Mutating a minibinder against a glycine cleavage system transcriptional repressor

The target was a glycine cleavage system transcriptional repressor from Gammaproteobacteria. Its site consisted mainly of beta strands carrying a mix of aromatic, small polar and acidic side chains, and a 70-residue minibinder lay against them with its second and third helices.

Target sequence: MTTPPSQREQFLVINAMGSEPTAMAQQLARLCVEQRCLIVSSRMSRHGSCSVLLLQVSGPWDALARLESLLPGIAKREKLSLSIGRSQPIEDRPQTLPYNVFVTAAQRPELLAELSQFFQLLGISIEELNSFTYLAQHTGTAMINLSLTIAIPAETQLSWLREQFLDFCDELNLDAVIEPWRPLH

Starting binder: SRQQEILERLQRAVDRVSRRDGDFGSRLHDQLDLMRQLREEGSLEAARVFAFAAETVAALVRAFFRRQAR

Folding the sequences together gives this model.
Amino acid sequence: MTTPPSQREQFLVINAMGSEPTAMAQQLARLCVEQRCLIVSSRMSRHGSCSVLLLQVSGPWDALARLESLLPGIAKREKLSLSIGRSQPIEDRPQTLPYNVFVTAAQRPELLAELSQFFQLLGISIEELNSFTYLAQHTGTAMINLSLTIAIPAETQLSWLREQFLDFCDELNLDAVIEPWRPLH
Amino acid sequence: SRQQEILERLQRAVDRVSRRDGDFGSRLHDQLDLMRQLREEGSLEAARVFAFAAETVAALVRAFFRRQAR
């Protein structure tokens, strides 16, 4: 018996794309179990004939390495497009507070880029983003709803940030709100 | 149903918004109309979008009345 393996936890992040979401989920989940890895989080969505599955997988470095080495074979067999990366918890990151942002507006191609730029310029990380486009019943106007979770640095003066955000939204004709994040149950 | 209960609650709140700001209230009514269409459709994807739209309306209504209380 020699030196034990590293205790530092790592994650393997797997983003899979394919046409058969249930089979894709079953195959990738079974492989994780076989390699004694734990799926820490997962997200799957269907987008027409294409589906995407995102997995965050934890385990000892050697188990993750074995899993990573097996993924190309399953991708070829199941006709998947995979992106794979190593990740670890962020150390020395400044403290942040989670906030929700909800936006509704007339759909414009520039909107997501403009909103993302606003937060990027203020050093605010977007942690999650969802959007949906629909047609307003009376006008037929294409509308978009966006929901963001953002990480605001703890030292940020919130009244100043809220004012900057509301001014930005007014300039762009956005109906928007920024509020503290609350866990869902 | 739970979706019906959510719609009824939000309808009452949006009606209160409309009495104070007709233009904003009208935009919120568009969201409620979308939500009714999604409920009638009944698919799992429609239910997800319903929940998203409901959360959006609720957040905007809360912010509106918070500003009114100032």

Every structure and every effect on binding described here was computed, and none was measured in an experiment. Each mutant was compared with the working design, meaning the best design up to that point. All mutations were in the binder.

Ala59 to Val, in helix 3, ranked lower than the starting design. The alanine had rested against the target's Phe102. The mutant could not be modelled with confidence, but a branched side chain may have been too bulky beside that ring.

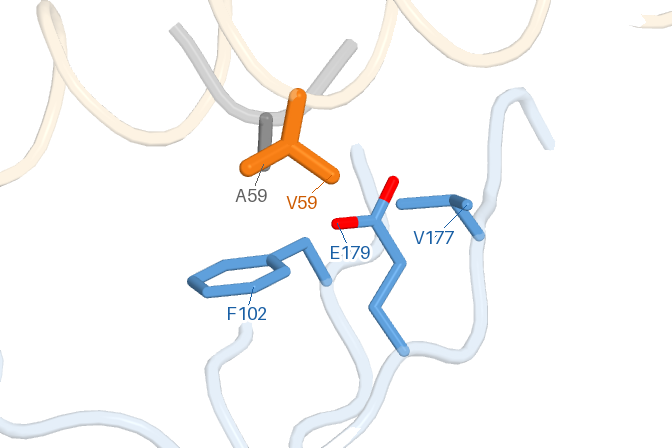
Ala59 to Val, with the old side chain in gray, the new one in orange, and target residues Phe102, Val177 and Glu179 in blue. Throughout, dashed lines are the polar contacts of just the one model drawn; the text goes by what most predictions agree on, which may be fewer bonds.

Phe24 to Leu, in helix 2, left the ranking essentially unchanged, so phenylalanine stayed. Its ring had lain against the target's Asp175. There was no reliable model of the leucine, though the result suggested that an aromatic ring was not essential here.

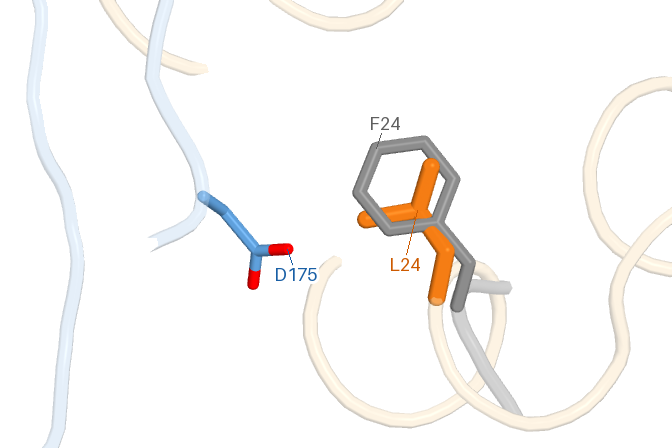
Phe24 to Leu, shown with target Asp175.

Ala59 to Tyr was expected to reduce affinity. Tyrosine could in principle have stacked on the target's Phe102, alanine's partner, but no trustworthy pose emerged. With both valine and tyrosine falling behind alanine, limited room was the simplest inference.

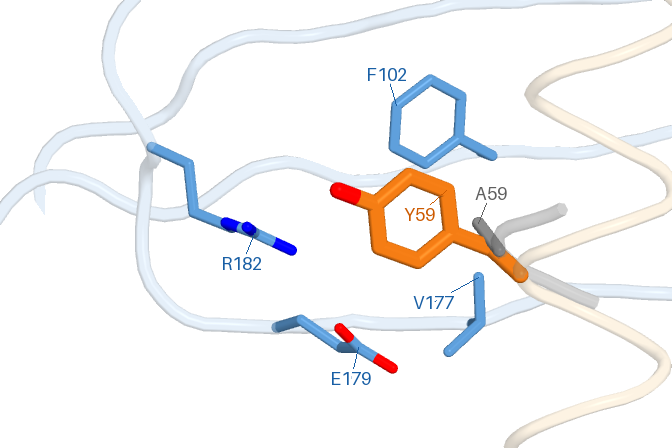
Ala59 to Tyr, with target Phe102, Val177, Glu179 and Arg182.

Arg27 to His, in helix 2, ranked about level with the starting design and was not kept. Arginine's salt bridge to the target's Asp175 became a hydrogen bond from histidine. Apparently a suitably placed donor could stand in for the charge pair.

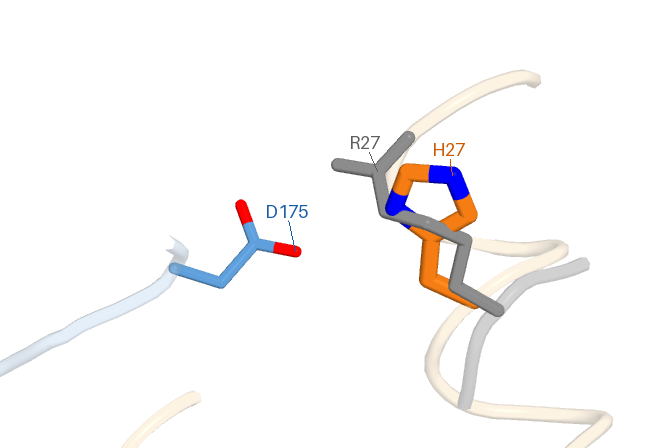
Arg27 to His, beside target Asp175.

Thr56 to Ile, in helix 3, ranked far higher and became the working design. Threonine had only grazed the target's Phe102 and Asn145, whereas isoleucine packed against both. Isoleucine keeps threonine's branching but replaces the hydroxyl with an ethyl group, so it probably filled a gap while sparing the interface a poorly satisfied polar group.

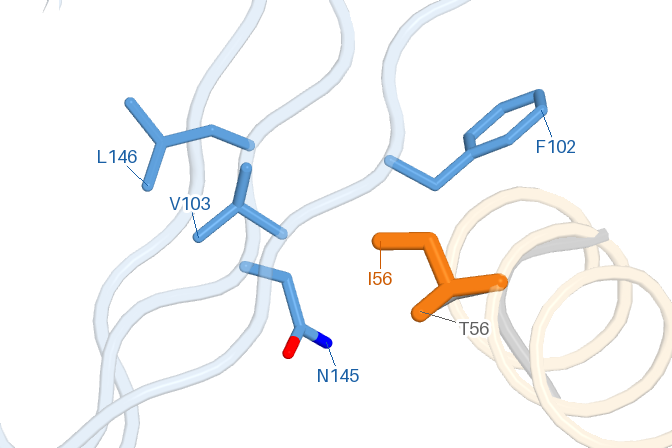
Thr56 to Ile, with target Phe102, Val103, Asn145 and Leu146.

Ala63 to Met, further along helix 3, was expected to reduce affinity sharply. Alanine had sat against the target's Val177. The mutant's binding mode was uncertain, but a long side chain may not have fitted where the helix came so close to the strand.

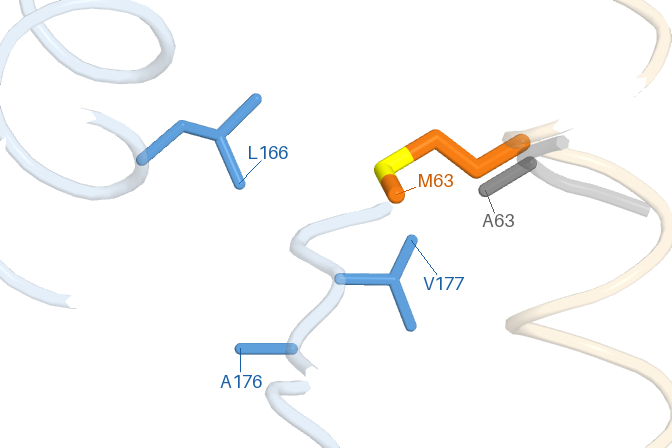
Ala63 to Met, with target Leu166, Ala176 and Val177.

Arg27 to Gln ranked lower than the working design. Arginine had both leaned on the target's Asp175 and formed a salt bridge with it, while glutamine hardly reached it. The binder's Leu60 also lost its contact with that aspartate. Since histidine had been tolerated in the starting design, the likely problem was the loss of a firm interaction with Asp175, more than the loss of charge alone.

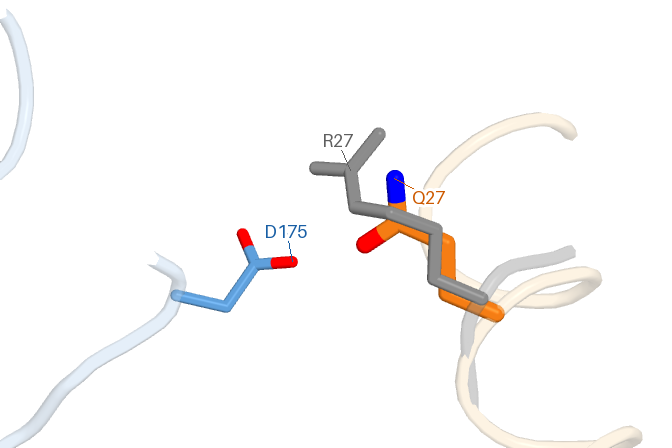
Arg27 to Gln, shown with target Asp175.

Leu34 to Val, in helix 2, made no real difference to predicted affinity and was not adopted. Valine kept leucine's contact with the target's Tyr134 and added one with Met143. The binder's Asp30 and Val49 also picked up contacts with target Met143 and Tyr134, respectively, so touching more of the target did not by itself make a better design.

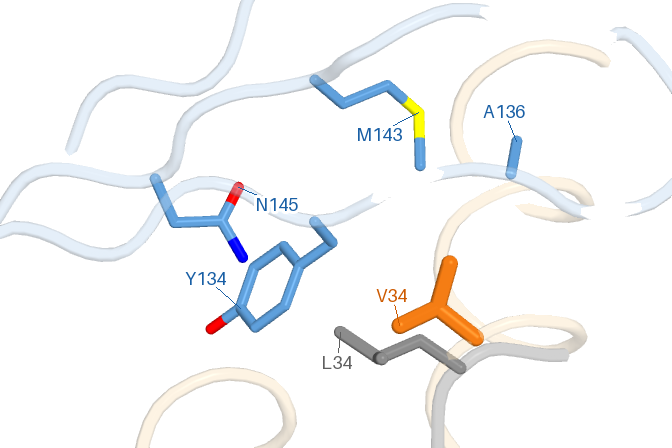
Leu34 to Val, with target Tyr134, Ala136, Met143 and Asn145.

Leu34 to Met ranked about the same too, and leucine remained. Methionine lay against the target's Tyr134 as leucine had, while the binder's Arg27 lost its packing against target Asp175. Position 34 seemed to accept nonpolar side chains of several shapes.

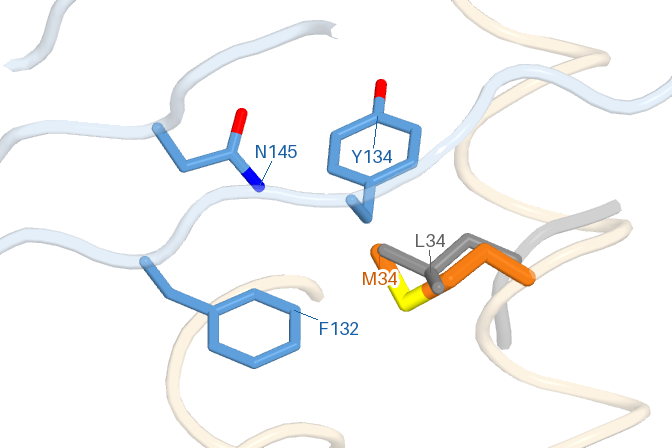
Leu34 to Met, with target Phe132, Tyr134 and Asn145.

With Arg27 to Gly, the design ranked far lower. No dependable pose was obtained, but glycine has no side chain to replace arginine's packing and salt bridge with the target's Asp175. It also tends to destabilize helices, which may explain why it cost more than glutamine did.

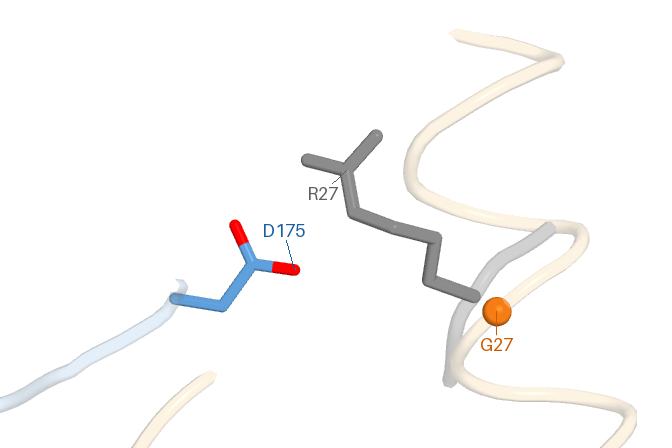
Arg27 to Gly, shown with target Asp175.

Phe52 to Met, in helix 3, was expected to enhance affinity and joined Ile56 in the working design. Phenylalanine had covered the target's Asn130, Ser131, Phe132, Asn145, Leu146 and Ser147, and methionine kept all of these except Phe132. The contacts alone did not explain the gain, though a flexible chain may have settled on this largely polar patch more easily than a rigid ring.

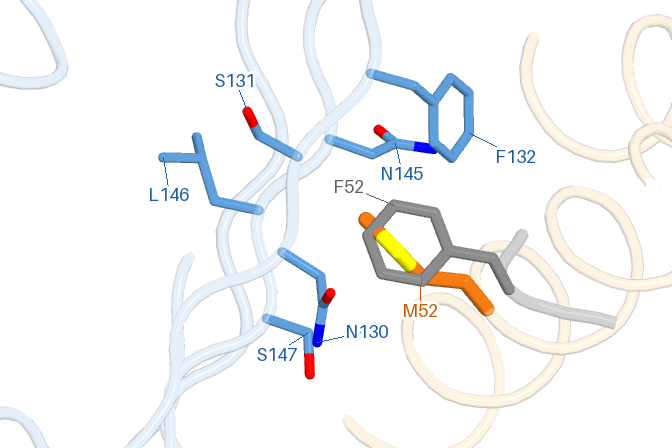
Phe52 to Met, with target Asn130, Ser131, Phe132, Asn145, Leu146 and Ser147.

Gln31 to Asn, in helix 2, ranked higher and was carried forward. In the working design, glutamine had hydrogen-bonded to the target's Thr104 and Asn145. Asparagine held both and restored a bond to Tyr134 that glutamine had made in the starting design. Being one methylene shorter probably placed the amide better among these partners.

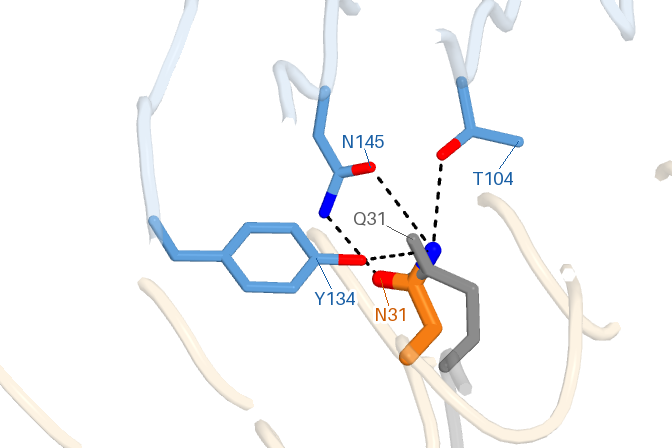
Gln31 to Asn, with target Thr104, Tyr134 and Asn145.

Asn31 to Asp was expected to reduce affinity, so asparagine stayed. Aspartate still bonded to the target's Thr104 and Tyr134, and added a backbone hydrogen bond with Tyr134, but lost the bond to Asn145. The binder's Met52 also lost target Asn145 while gaining Phe132, and the binder's Asp30 gained a backbone hydrogen bond with target Tyr134 and a contact with Ala136. These additions evidently did not compensate. A carboxylate cannot donate hydrogen bonds as an amide does, and its charge was probably costly to enclose among neutral residues.

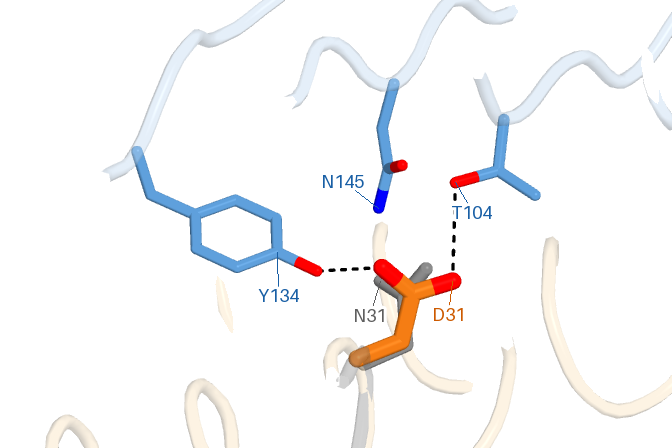
Asn31 to Asp, with target Thr104, Tyr134 and Asn145.

Leu60 to Pro ranked much lower. Leucine had reached from helix 3 across the target's Asp175, Ala176 and Val177. The mutant could not be placed reliably, but proline lacks both leucine's reach and the backbone NH that a helix needs, so it likely disturbed the helix as well as the packing.

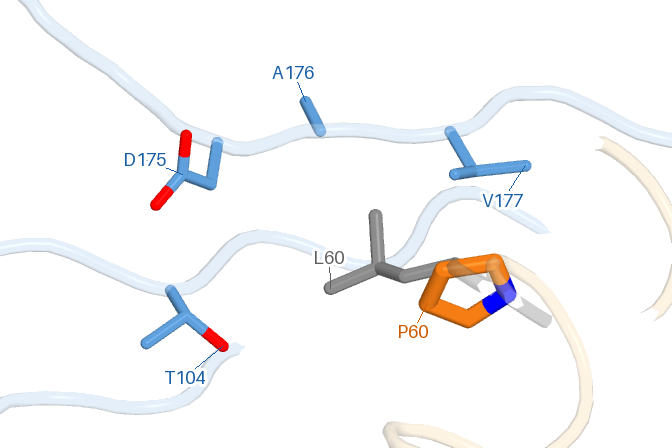
Leu60 to Pro, with target Thr104, Asp175, Ala176 and Val177.

Val49 to Lys, in helix 3, ranked higher and entered the working design. Both side chains lay against the target's Phe132. Elsewhere, the binder's Met52 traded target Ser131 for Phe132, its Ile56 gained target Thr104, and its Arg66 came near the like-charged target Arg162. Lysine's long chain and terminal charge can both suit an aromatic ring, but the benefit could also have come from the adjusted packing along the helix.

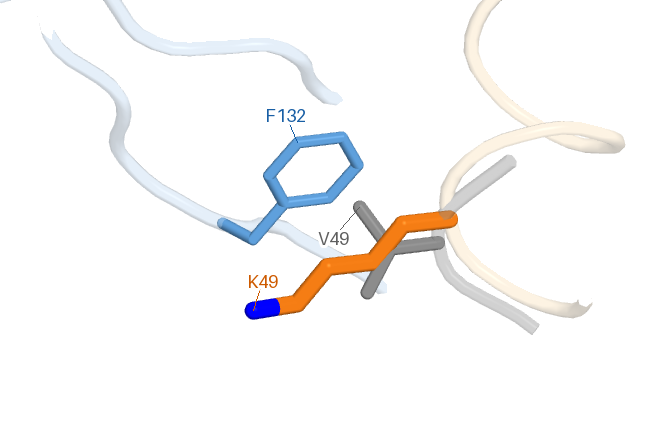
Val49 to Lys, beside target Phe132.

His29 to Arg, in helix 2, left predicted affinity about where it was and was not kept. Neither residue made a lasting contact with the target. The binder's Arg66 moved away from target Arg162 without evident benefit, which suggested that this repulsion was minor.

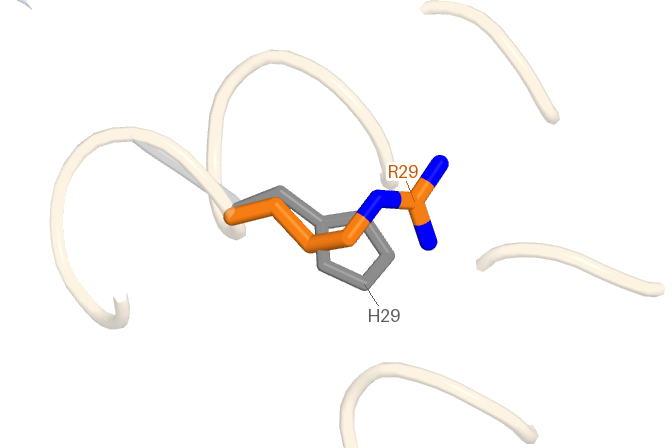
His29 to Arg, with no target residue near enough to be drawn.

Ile56 to Gln was expected to reduce affinity greatly. Glutamine retained the packing against the target's Phe102 and Asn145 but lost Thor104, and it formed hydrogen bonds to Asn145 and the backbone of Val103 and Leu146. Those bonds presumably did not repay the cost of stripping water from the amide. Together with the original threonine, this pointed to a position that preferred a nonpolar side chain.

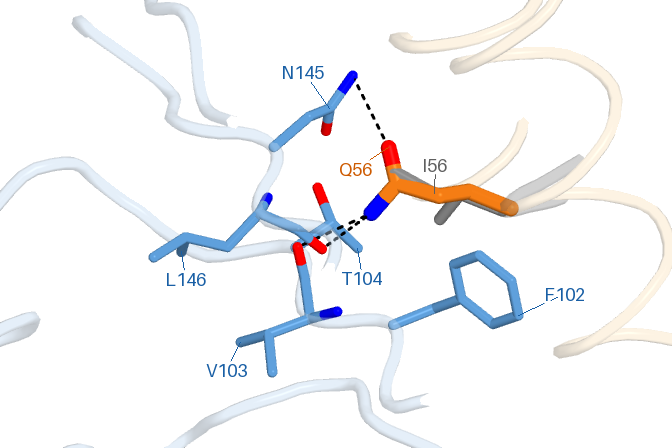
Ile56 to Gln, with target Phe102, Val103, Thr104, Asn145 and Leu146.

The best design overall carried Gln31 to Asn, Val49 to Lys, Phe52 to Met and Thr56 to Ile. It ranked far higher than the starting design, and its interface was predicted with confidence.

Final binder: SRQQEILERLQRAVDRVSRRDGDFGSRLHDNLDLMRQLREEGSLEAARKFAMAAEIVAALVRAFFRRQAR

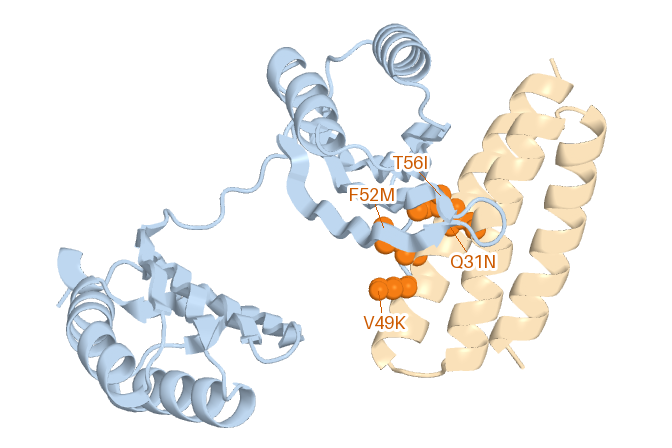
The final complex, with the target in pale blue, the binder in pale orange, and the side chains that differ from the start as orange spheres.

Overall, the predictions favored a binder whose third helix laid well-fitted nonpolar side chains along the target's strands: isoleucine at 56 against target Phe102, Thr104 and Asn145, methionine at 52 over the patch from Asn130 to Ser147's neighboring strand, and leucine at 60 across Asp175 to Val177. Lysine was preferred to valine at 49, beside target Phe132, and alanine to the larger residues tried at 59 and 63.

On the second helix, they favored a short neutral amide at 31 for target Thor104, Tyr134 and Asn145, and a side chain at 27 able to bond with target Asp175, such as arginine or histidine. Binder positions 24, 29 and 34 tolerated the changes tried. The predictions argued against added bulk at 59 or 63, a polar residue at 56, an acid at 31, glutamine or glycine at 27, and proline at 60.